# Notes from an Arginine-Rich Edge: A Nanobody Against a Winged Helix Regulator

Three arginines in a row give this site its character. They crowd positive charge onto one edge of the target, next to a short greasy strand and a loop that carries an aspartate. The target is a winged helix-turn-helix transcriptional regulator from a Candidatus Competibacteraceae bacterium, and proteins of this family typically bind DNA. The binder is a nanobody, which reaches its target through three loops, CDR1, CDR2 and CDR3.

Every structure and every binding effect here is a computational prediction; nothing was measured at the bench.

Target sequence: MLIKSDYPSDKSGNAEYLLDRSNESLWCDGREIKLRPKLYILLDYMIKNPMRLLTLDELLNKVWPDAYVSPEIIKTYVHDLRKILHDDPDNPRFIVTVRRRGYTFIGRIAIKPAPVEGRPHTHDDPGFHF

Starting nanobody, the first baseline: QVQLQESGGGLVQAGGSLRLSCTASGRTFGIFAMGWFRQAPGKEREFVATVLWIVGIPDYADSVKGRFTISRDNAKNTVYLQMNSLKPEDTAVYYCAATTTGKYGSASDYQYWGQGTQVTVSS

Numbering runs sequentially along each chain and follows no antibody scheme. The arginines are target Arg99, Arg100 and Arg101. The strand holds Val96, Thr97 and Val98, and the loop runs from Pro89 to Pro92.

## CDR1 and CDR2 at the valine strand

The first mutant carries Phe32→Leu in CDR1, Ile54→Val and Ile57→Thr in CDR2, and Tyr104→Leu in CDR3. It ranks far worse than the baseline, which stays. In the baseline, Phe32 lies against target Pro92 and Val96, Ile54 against Met51, and Ile57 against Leu53 and Val98, while the Tyr104 side chain hydrogen-bonds to the backbone of Arg99. The mutant has no reliable modelled pose. Losing two aromatic rings at once may be part of the cause, but the four mutations cannot be separated.

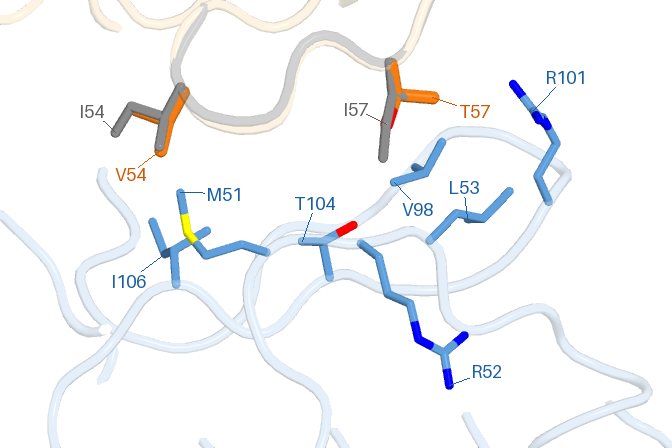
Close-up of Ile57→Thr and Ile54→Val, laid onto the earlier design's pose, with the old side chains gray, the new ones orange and target residues including Met51, Leu53 and Val98 blue. Dashes in these pictures mark polar contacts in a single prediction; only those that persist from model to model count as bonds in the text.

The next mutant pairs Phe32→Tyr with Leu52→Ile in CDR2. It is predicted to bind worse, so neither mutation is kept. Phe32 touches Pro92 and Val96, and Leu52 only grazes Val96 and Val98. Both replacements are conservative, and no dependable pose shows what changes. The contacts leave this result unexplained.

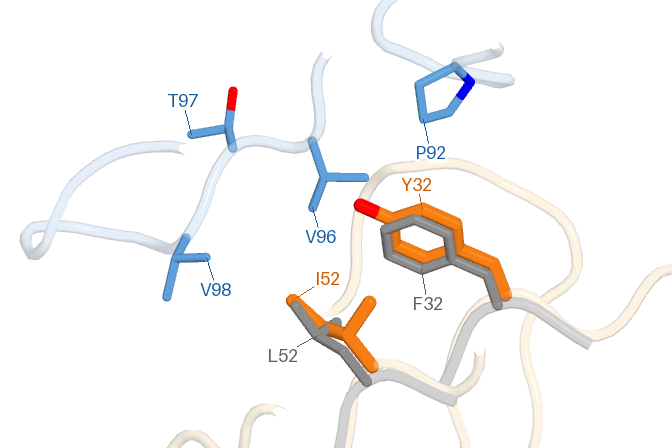
Close-up of Phe32→Tyr and Leu52→Ile, with target Pro92, Val96, Thr97 and Val98.

## CDR3 beside Asp90

Ile57→Asp in CDR2 now joins three CDR3 mutations, Thr101→Arg, Gly102→Asn and Gly105→Lys. The combination is predicted to be strongly deleterious, and the baseline holds. Ile57 sits on greasy Leu53 and Val98, Gly102 bonds backbone to backbone with Asp90, and Thr101 and Gly105 make only slight contact with Asp90 and Arg99. Misplaced charge is a likely problem: Asp57 would face a greasy patch, and Lys105 would sit near an arginine. With four mutations and no clear pose, the blame stays shared.

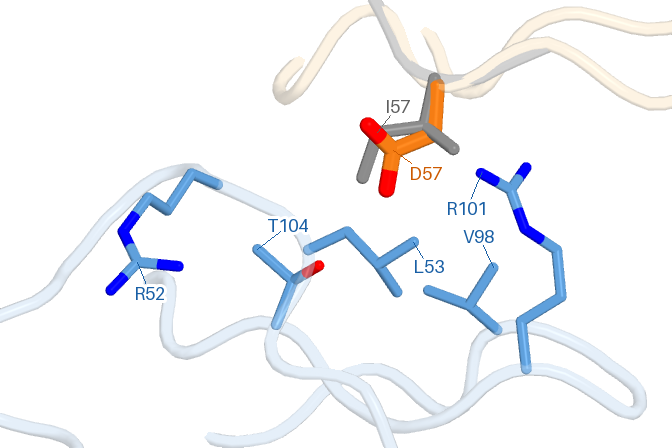
Close-up of Ile57→Asp, laid onto the earlier design's pose, with target residues including Leu53, Val98 and Arg101.

Asp59→Ala in CDR2 and Gly102→Lys in CDR3 make up the following mutant. It is expected to be a far weaker binder, and both mutations are dropped. Asp59 forms a salt bridge with target Arg99 and Arg100, which alanine cannot do. That lost charge pairing may contribute, though Gly102 changes too and the new pose is uncertain.

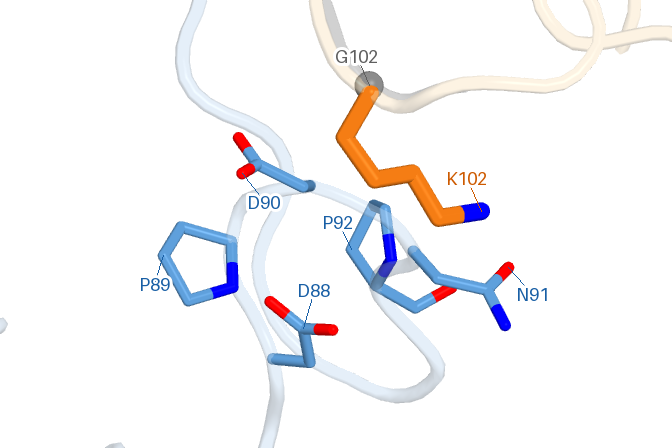
Close-up of Gly102→Lys, laid onto the earlier design's pose, with target residues including Pro89, Asp90 and Pro92.

Gly102→Asn is then tested alone. This single mutation ranks far worse, and the baseline keeps its glycine. Gly102 uses its backbone to bond with the backbone of Asp90, and asparagine has a backbone too, so the old contact alone does not account for the drop. The added side chain may disturb the loop here, but no trustworthy pose confirms it.

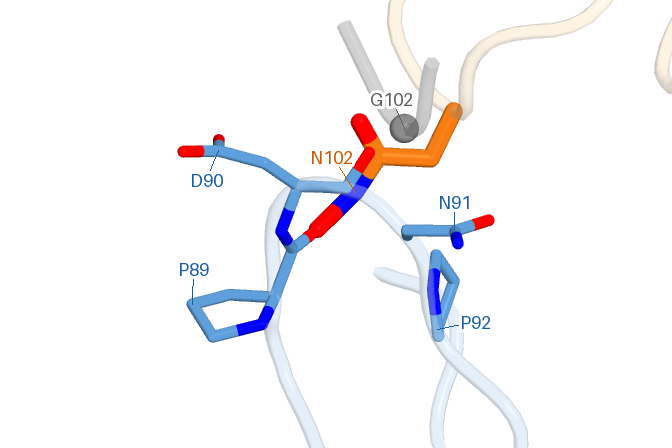
Close-up of Gly102→Asn, with target Pro89, Asp90, Asn91 and Pro92.

## CDR2 near Met51 and Leu53

Two greasy swaps in CDR2 come next, Ile54→Phe and Ile57→Leu. Predicted binding falls sharply, and the baseline is unchanged. Ile54 rests on Met51, and Ile57 on Leu53 and Val98. Both new residues are still hydrophobic, so greasiness alone is evidently not enough. Size or shape may matter, with phenylalanine the larger change, but the pair is not separated and its pose is unclear.

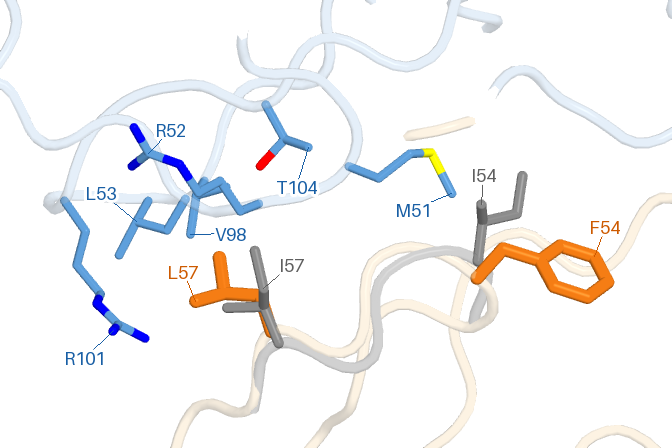
Close-up of Ile57→Leu and Ile54→Phe, laid onto the earlier design's pose, with target residues including Met51, Leu53 and Val98.

Val55→Pro, also in CDR2, is a lone mutation. It is predicted to be highly deleterious and is not carried forward. Val55 packs against target Met51 and Thr104. Proline is also nonpolar, but its ring restricts the backbone, which may upset the loop. The model cannot settle on a pose.

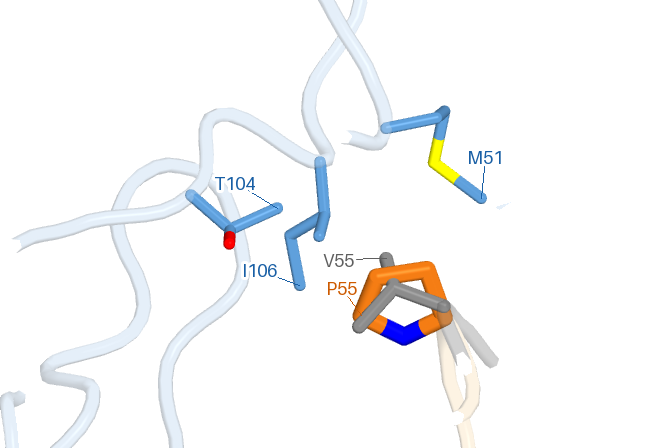
Close-up of Val55→Pro, with target Met51, Thr104 and Ile106.

The mutant after that combines Val55→Phe and Asp59→Ser in CDR2 with Thr101→His and Gly105→Gln in CDR3. It ranks far below the baseline, which remains in place. Val55 covers Met51 and Thr104, and Asp59 holds its salt bridge with Arg99 and Arg100. Serine carries no charge to keep that bridge, a plausible but unisolated factor among four changes. The modelled pose is not dependable.

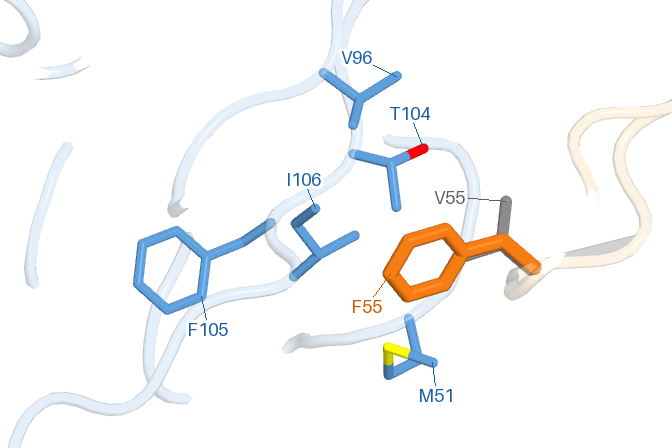
Close-up of Val55→Phe, laid onto the earlier design's pose, with target residues including Met51, Val96 and Thr104.

## Loop edges and position 102

Gly30→Arg in CDR1, Pro58→Thr in CDR2, and Gly105→Ser and Gln111→Asp in CDR3 are tried together. The mutant is expected to be a weaker binder, and none of the four is retained. Gly30 and Gln111 have no steady target contact, Gly105 only skims Arg99, and Pro58 uses its backbone to hydrogen-bond with Arg101. Replacing proline with more flexible threonine might loosen that backbone, but the model resolves no clear pose and cannot assign the loss.

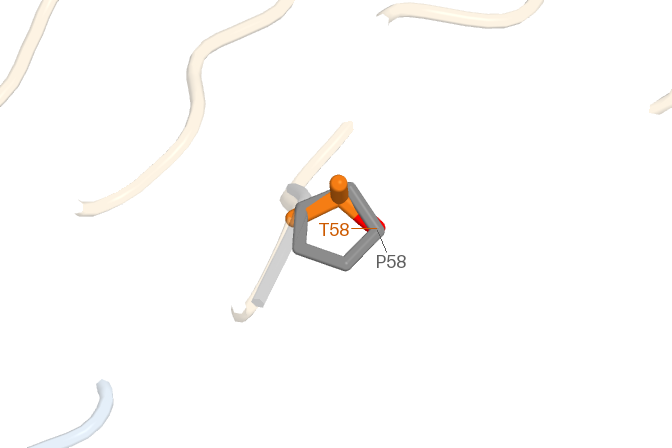
Close-up of Pro58→Thr, laid onto the earlier design's pose, with no target residue close enough to be drawn.

Position 102 returns with Gly102→Leu alone. The mutation is predicted to be strongly deleterious, and glycine stays in the baseline. As before, the contact at stake is the backbone bond to Asp90. Leucine is bulky and greasy, a doubtful neighbor for a charged aspartate. Without a firm pose, that remains an inference.

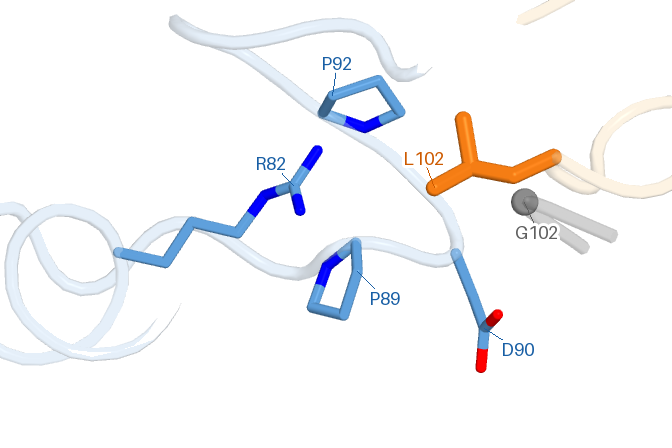
Close-up of Gly102→Leu, with target Arg82, Pro89, Asp90 and Pro92.

## Position 54 and its surroundings

Ile54→Leu changes one CDR2 side chain. It is predicted to be neutral, ranking about level, and the baseline keeps isoleucine. Ile54 touches Met51; Leu54 touches Met51 and Ile106. The two side chains are equally greasy and equal in size, which probably explains why so little changes.

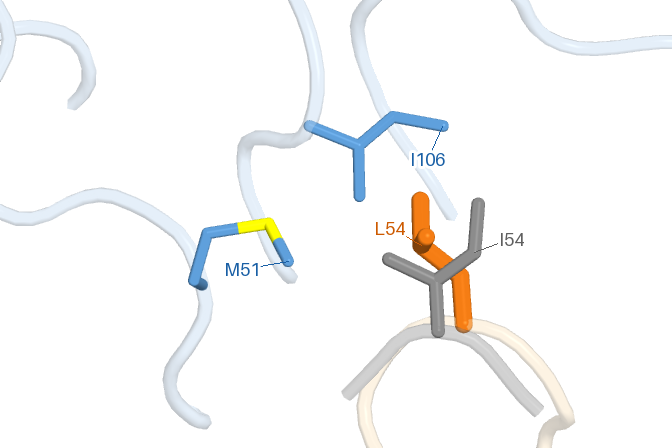
Close-up of Ile54→Leu, with target Met51 and Ile106.

Phe32→Tyr, Leu52→Ile, Ile54→Lys and Gly102→Asn are now combined. This mutant ranks far better and becomes the new baseline, with all four mutations carried forward. The Tyr32 ring lies on Asp90 and Pro92, and its side chain hydrogen-bonds to the backbone of Thr97. Ile52 now packs firmly on Val96 and Val98. Lys54 gives up Met51 but hydrogen-bonds to Asn91 and to the backbone of Pro92, while the Asn102 backbone still bonds to Asp90.

There are costs as well: Ile57 loses Leu53, and Asp59 loses its salt bridge with Arg99. Lys54 offers polar reach that isoleucine lacks, a likely help. Still, it is never tested alone, and the other three mutations did not help in the earlier baseline, so the credit belongs to the combination.

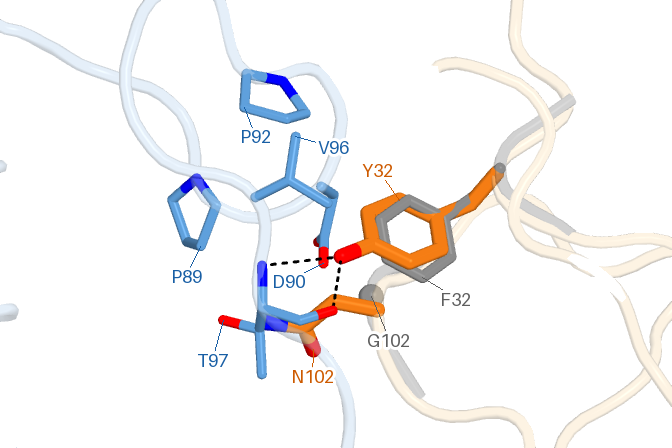
Close-up of Phe32→Tyr and Gly102→Asn, with the old binder laid onto the new pose and target residues including Asp90, Pro92 and Thr97.

## CDR3 between Asp90 and the arginines

Phe29→Ser, near CDR1, is paired with Gly105→Thr in CDR3. The pair is predicted to bind better, and both mutations enter the baseline. Position 29 has no steady target contact before or after. Gly105 only brushed Arg99, whereas Thr105 packs against it. The extra side chain probably helps, although Ser29 could contribute in a way the contacts do not show.

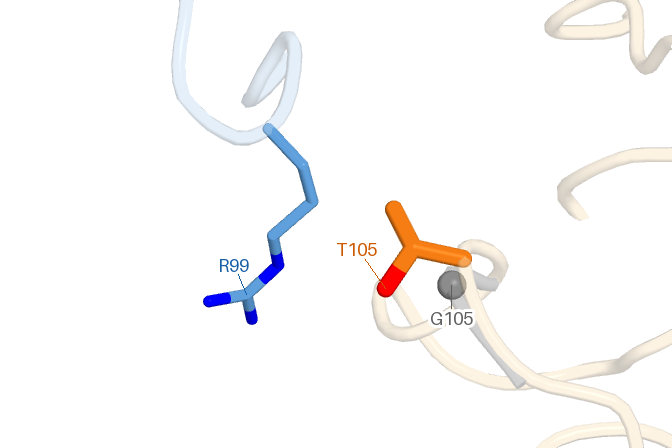
Close-up of Gly105→Thr, with target Arg99.

Ile52→Leu and Lys54→Ile in CDR2 are combined with Thr100→His and Asn102→Met in CDR3. The mutant ranks far worse, so the baseline is kept. It gives up the lysine that bonds to Asn91 and Pro92, and it changes Asn102, which touches Pro89 and bonds to Asp90 through its backbone. Losing polar groups beside this polar loop may hurt, but four mutations and an unresolved pose prevent a finer reading.

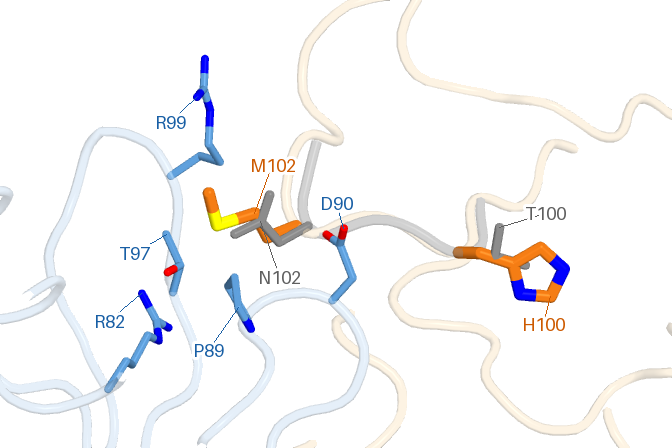
Close-up of Asn102→Met and Thr100→His, with target residues including Pro89, Asp90 and Arg99.

Thr105→Glu follows as a single CDR3 mutation. It is predicted to be beneficial, and Glu105 joins the new baseline. Thr105 packs on Arg99 alone; Glu105 packs on both Arg99 and Arg100 and forms a salt bridge with them. Negative charge meeting positive charge is the natural explanation, and here a single mutation isolates the gain.

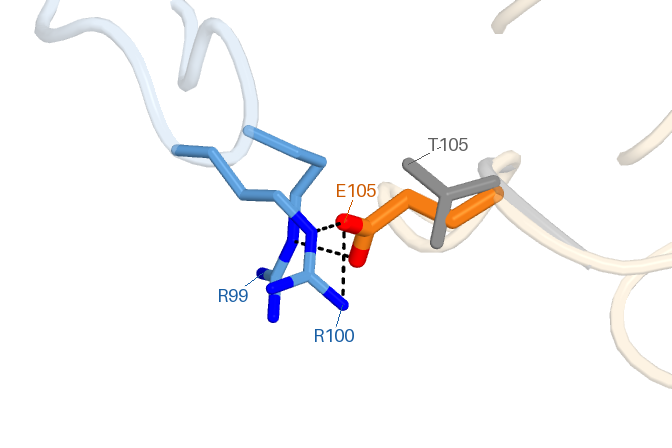
Close-up of Thr105→Glu, with target Arg99 and Arg100.

## The CDR1 and CDR2 contacts with the strand

Tyr32→Thr is tested alone in CDR1. Predicted binding drops steeply, and tyrosine stays. Tyr32 packs on Asp90 and Pro92 and reaches the Thr97 backbone. Threonine keeps a hydroxyl but has no aromatic ring, so the missing ring is a reasonable suspect. The mutant's own pose is not well defined.

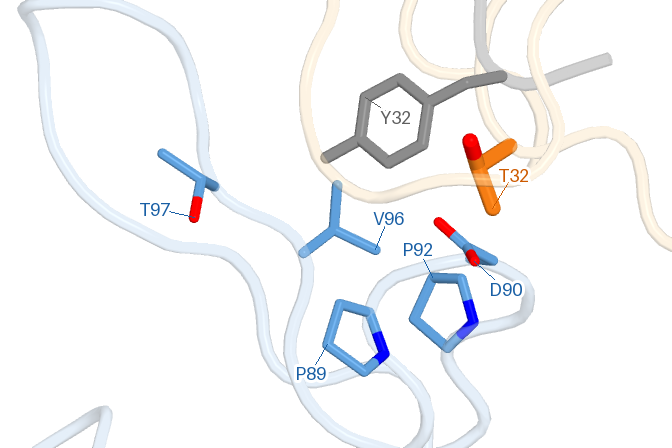
Close-up of Tyr32→Thr, with target residues including Asp90, Pro92 and Thr97.

Ile52→Thr makes a similar exchange in CDR2. It, too, is expected to be a far weaker binder, and the baseline retains isoleucine. Ile52 packs on Val96 and Val98. Threonine is smaller and more polar, probably a poorer match for two valines, though no reliable pose shows the new arrangement.

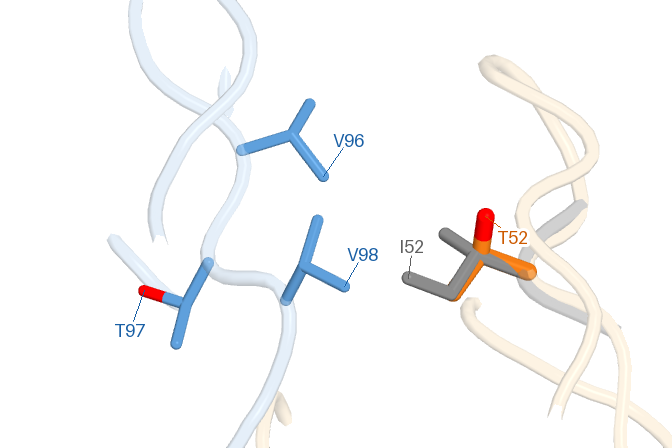
Close-up of Ile52→Thr, laid onto the earlier design's pose, with target Val96, Thr97 and Val98.

Ile57→Ser is the last mutant. It ranks worse, and Ile57 is kept. This time the pose is clear: isoleucine packs on Val98, while serine only grazes it. A small polar side chain likely covers too little of that greasy surface.

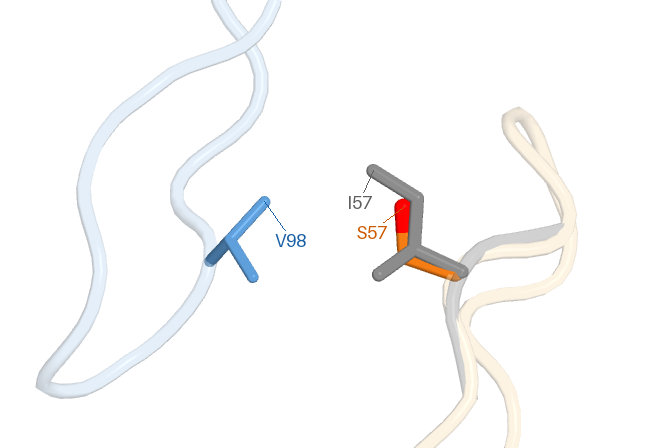
Close-up of Ile57→Ser, with the old binder laid onto the new pose and target Val98.

## The complete interface

The best design overall is the baseline reached with Thr105→Glu. Relative to the start it carries Ser29, Tyr32, Ile52, Lys54, Asn102 and Glu105, and it is predicted to bind far better.

Best design: QVQLQESGGGLVQAGGSLRLSCTASGRTSGIYAMGWFRQAPGKEREFVATVIWKVGIPDYADSVKGRFTISRDNAKNTVYLQMNSLKPEDTAVYYCAATTTNKYESASDYQYWGQGTQVTVSS

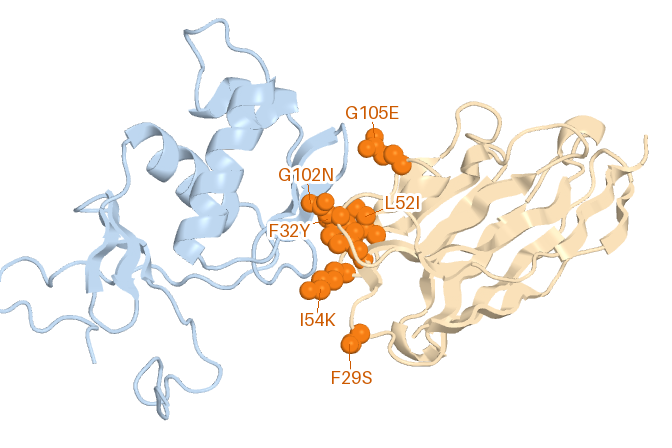
The whole final complex, with the target pale blue, the binder pale orange and the side chains that differ from the start shown as orange spheres.

## What this target wants from a binder

The predictions favor a binder that matches each part of the site with its own chemistry. At position 32, they favor an aromatic residue against Asp90 and Pro92. Tyrosine serves in the best design, though it did not help in its first pairing, and threonine is strongly disfavored.

Positions 52 and 57 face the valines and favor isoleucine. Threonine at 52 and serine at 57 each rank lower when tested alone. Val55 is also best left in place, since proline there is costly.

Position 54 tolerates isoleucine or leucine in the starting context, but lysine belongs to the combination that brings the largest gain. Its hydrogen bonds suit the Asn91 and Pro92 loop, although its separate effect is unknown.

Position 102 depends on its surroundings. Asparagine and leucine each fail to improve the starting design, yet asparagine is part of the best one. It should be judged together with its neighbors.

The clearest lesson is at position 105, where glutamate answers Arg99 and Arg100. Lysine there appeared only in a poor combination, but like charge beside arginines is a sensible thing to avoid. Tyr104 and Pro58 also contact the arginine run and are best kept, with less certainty, because they were changed only alongside other residues.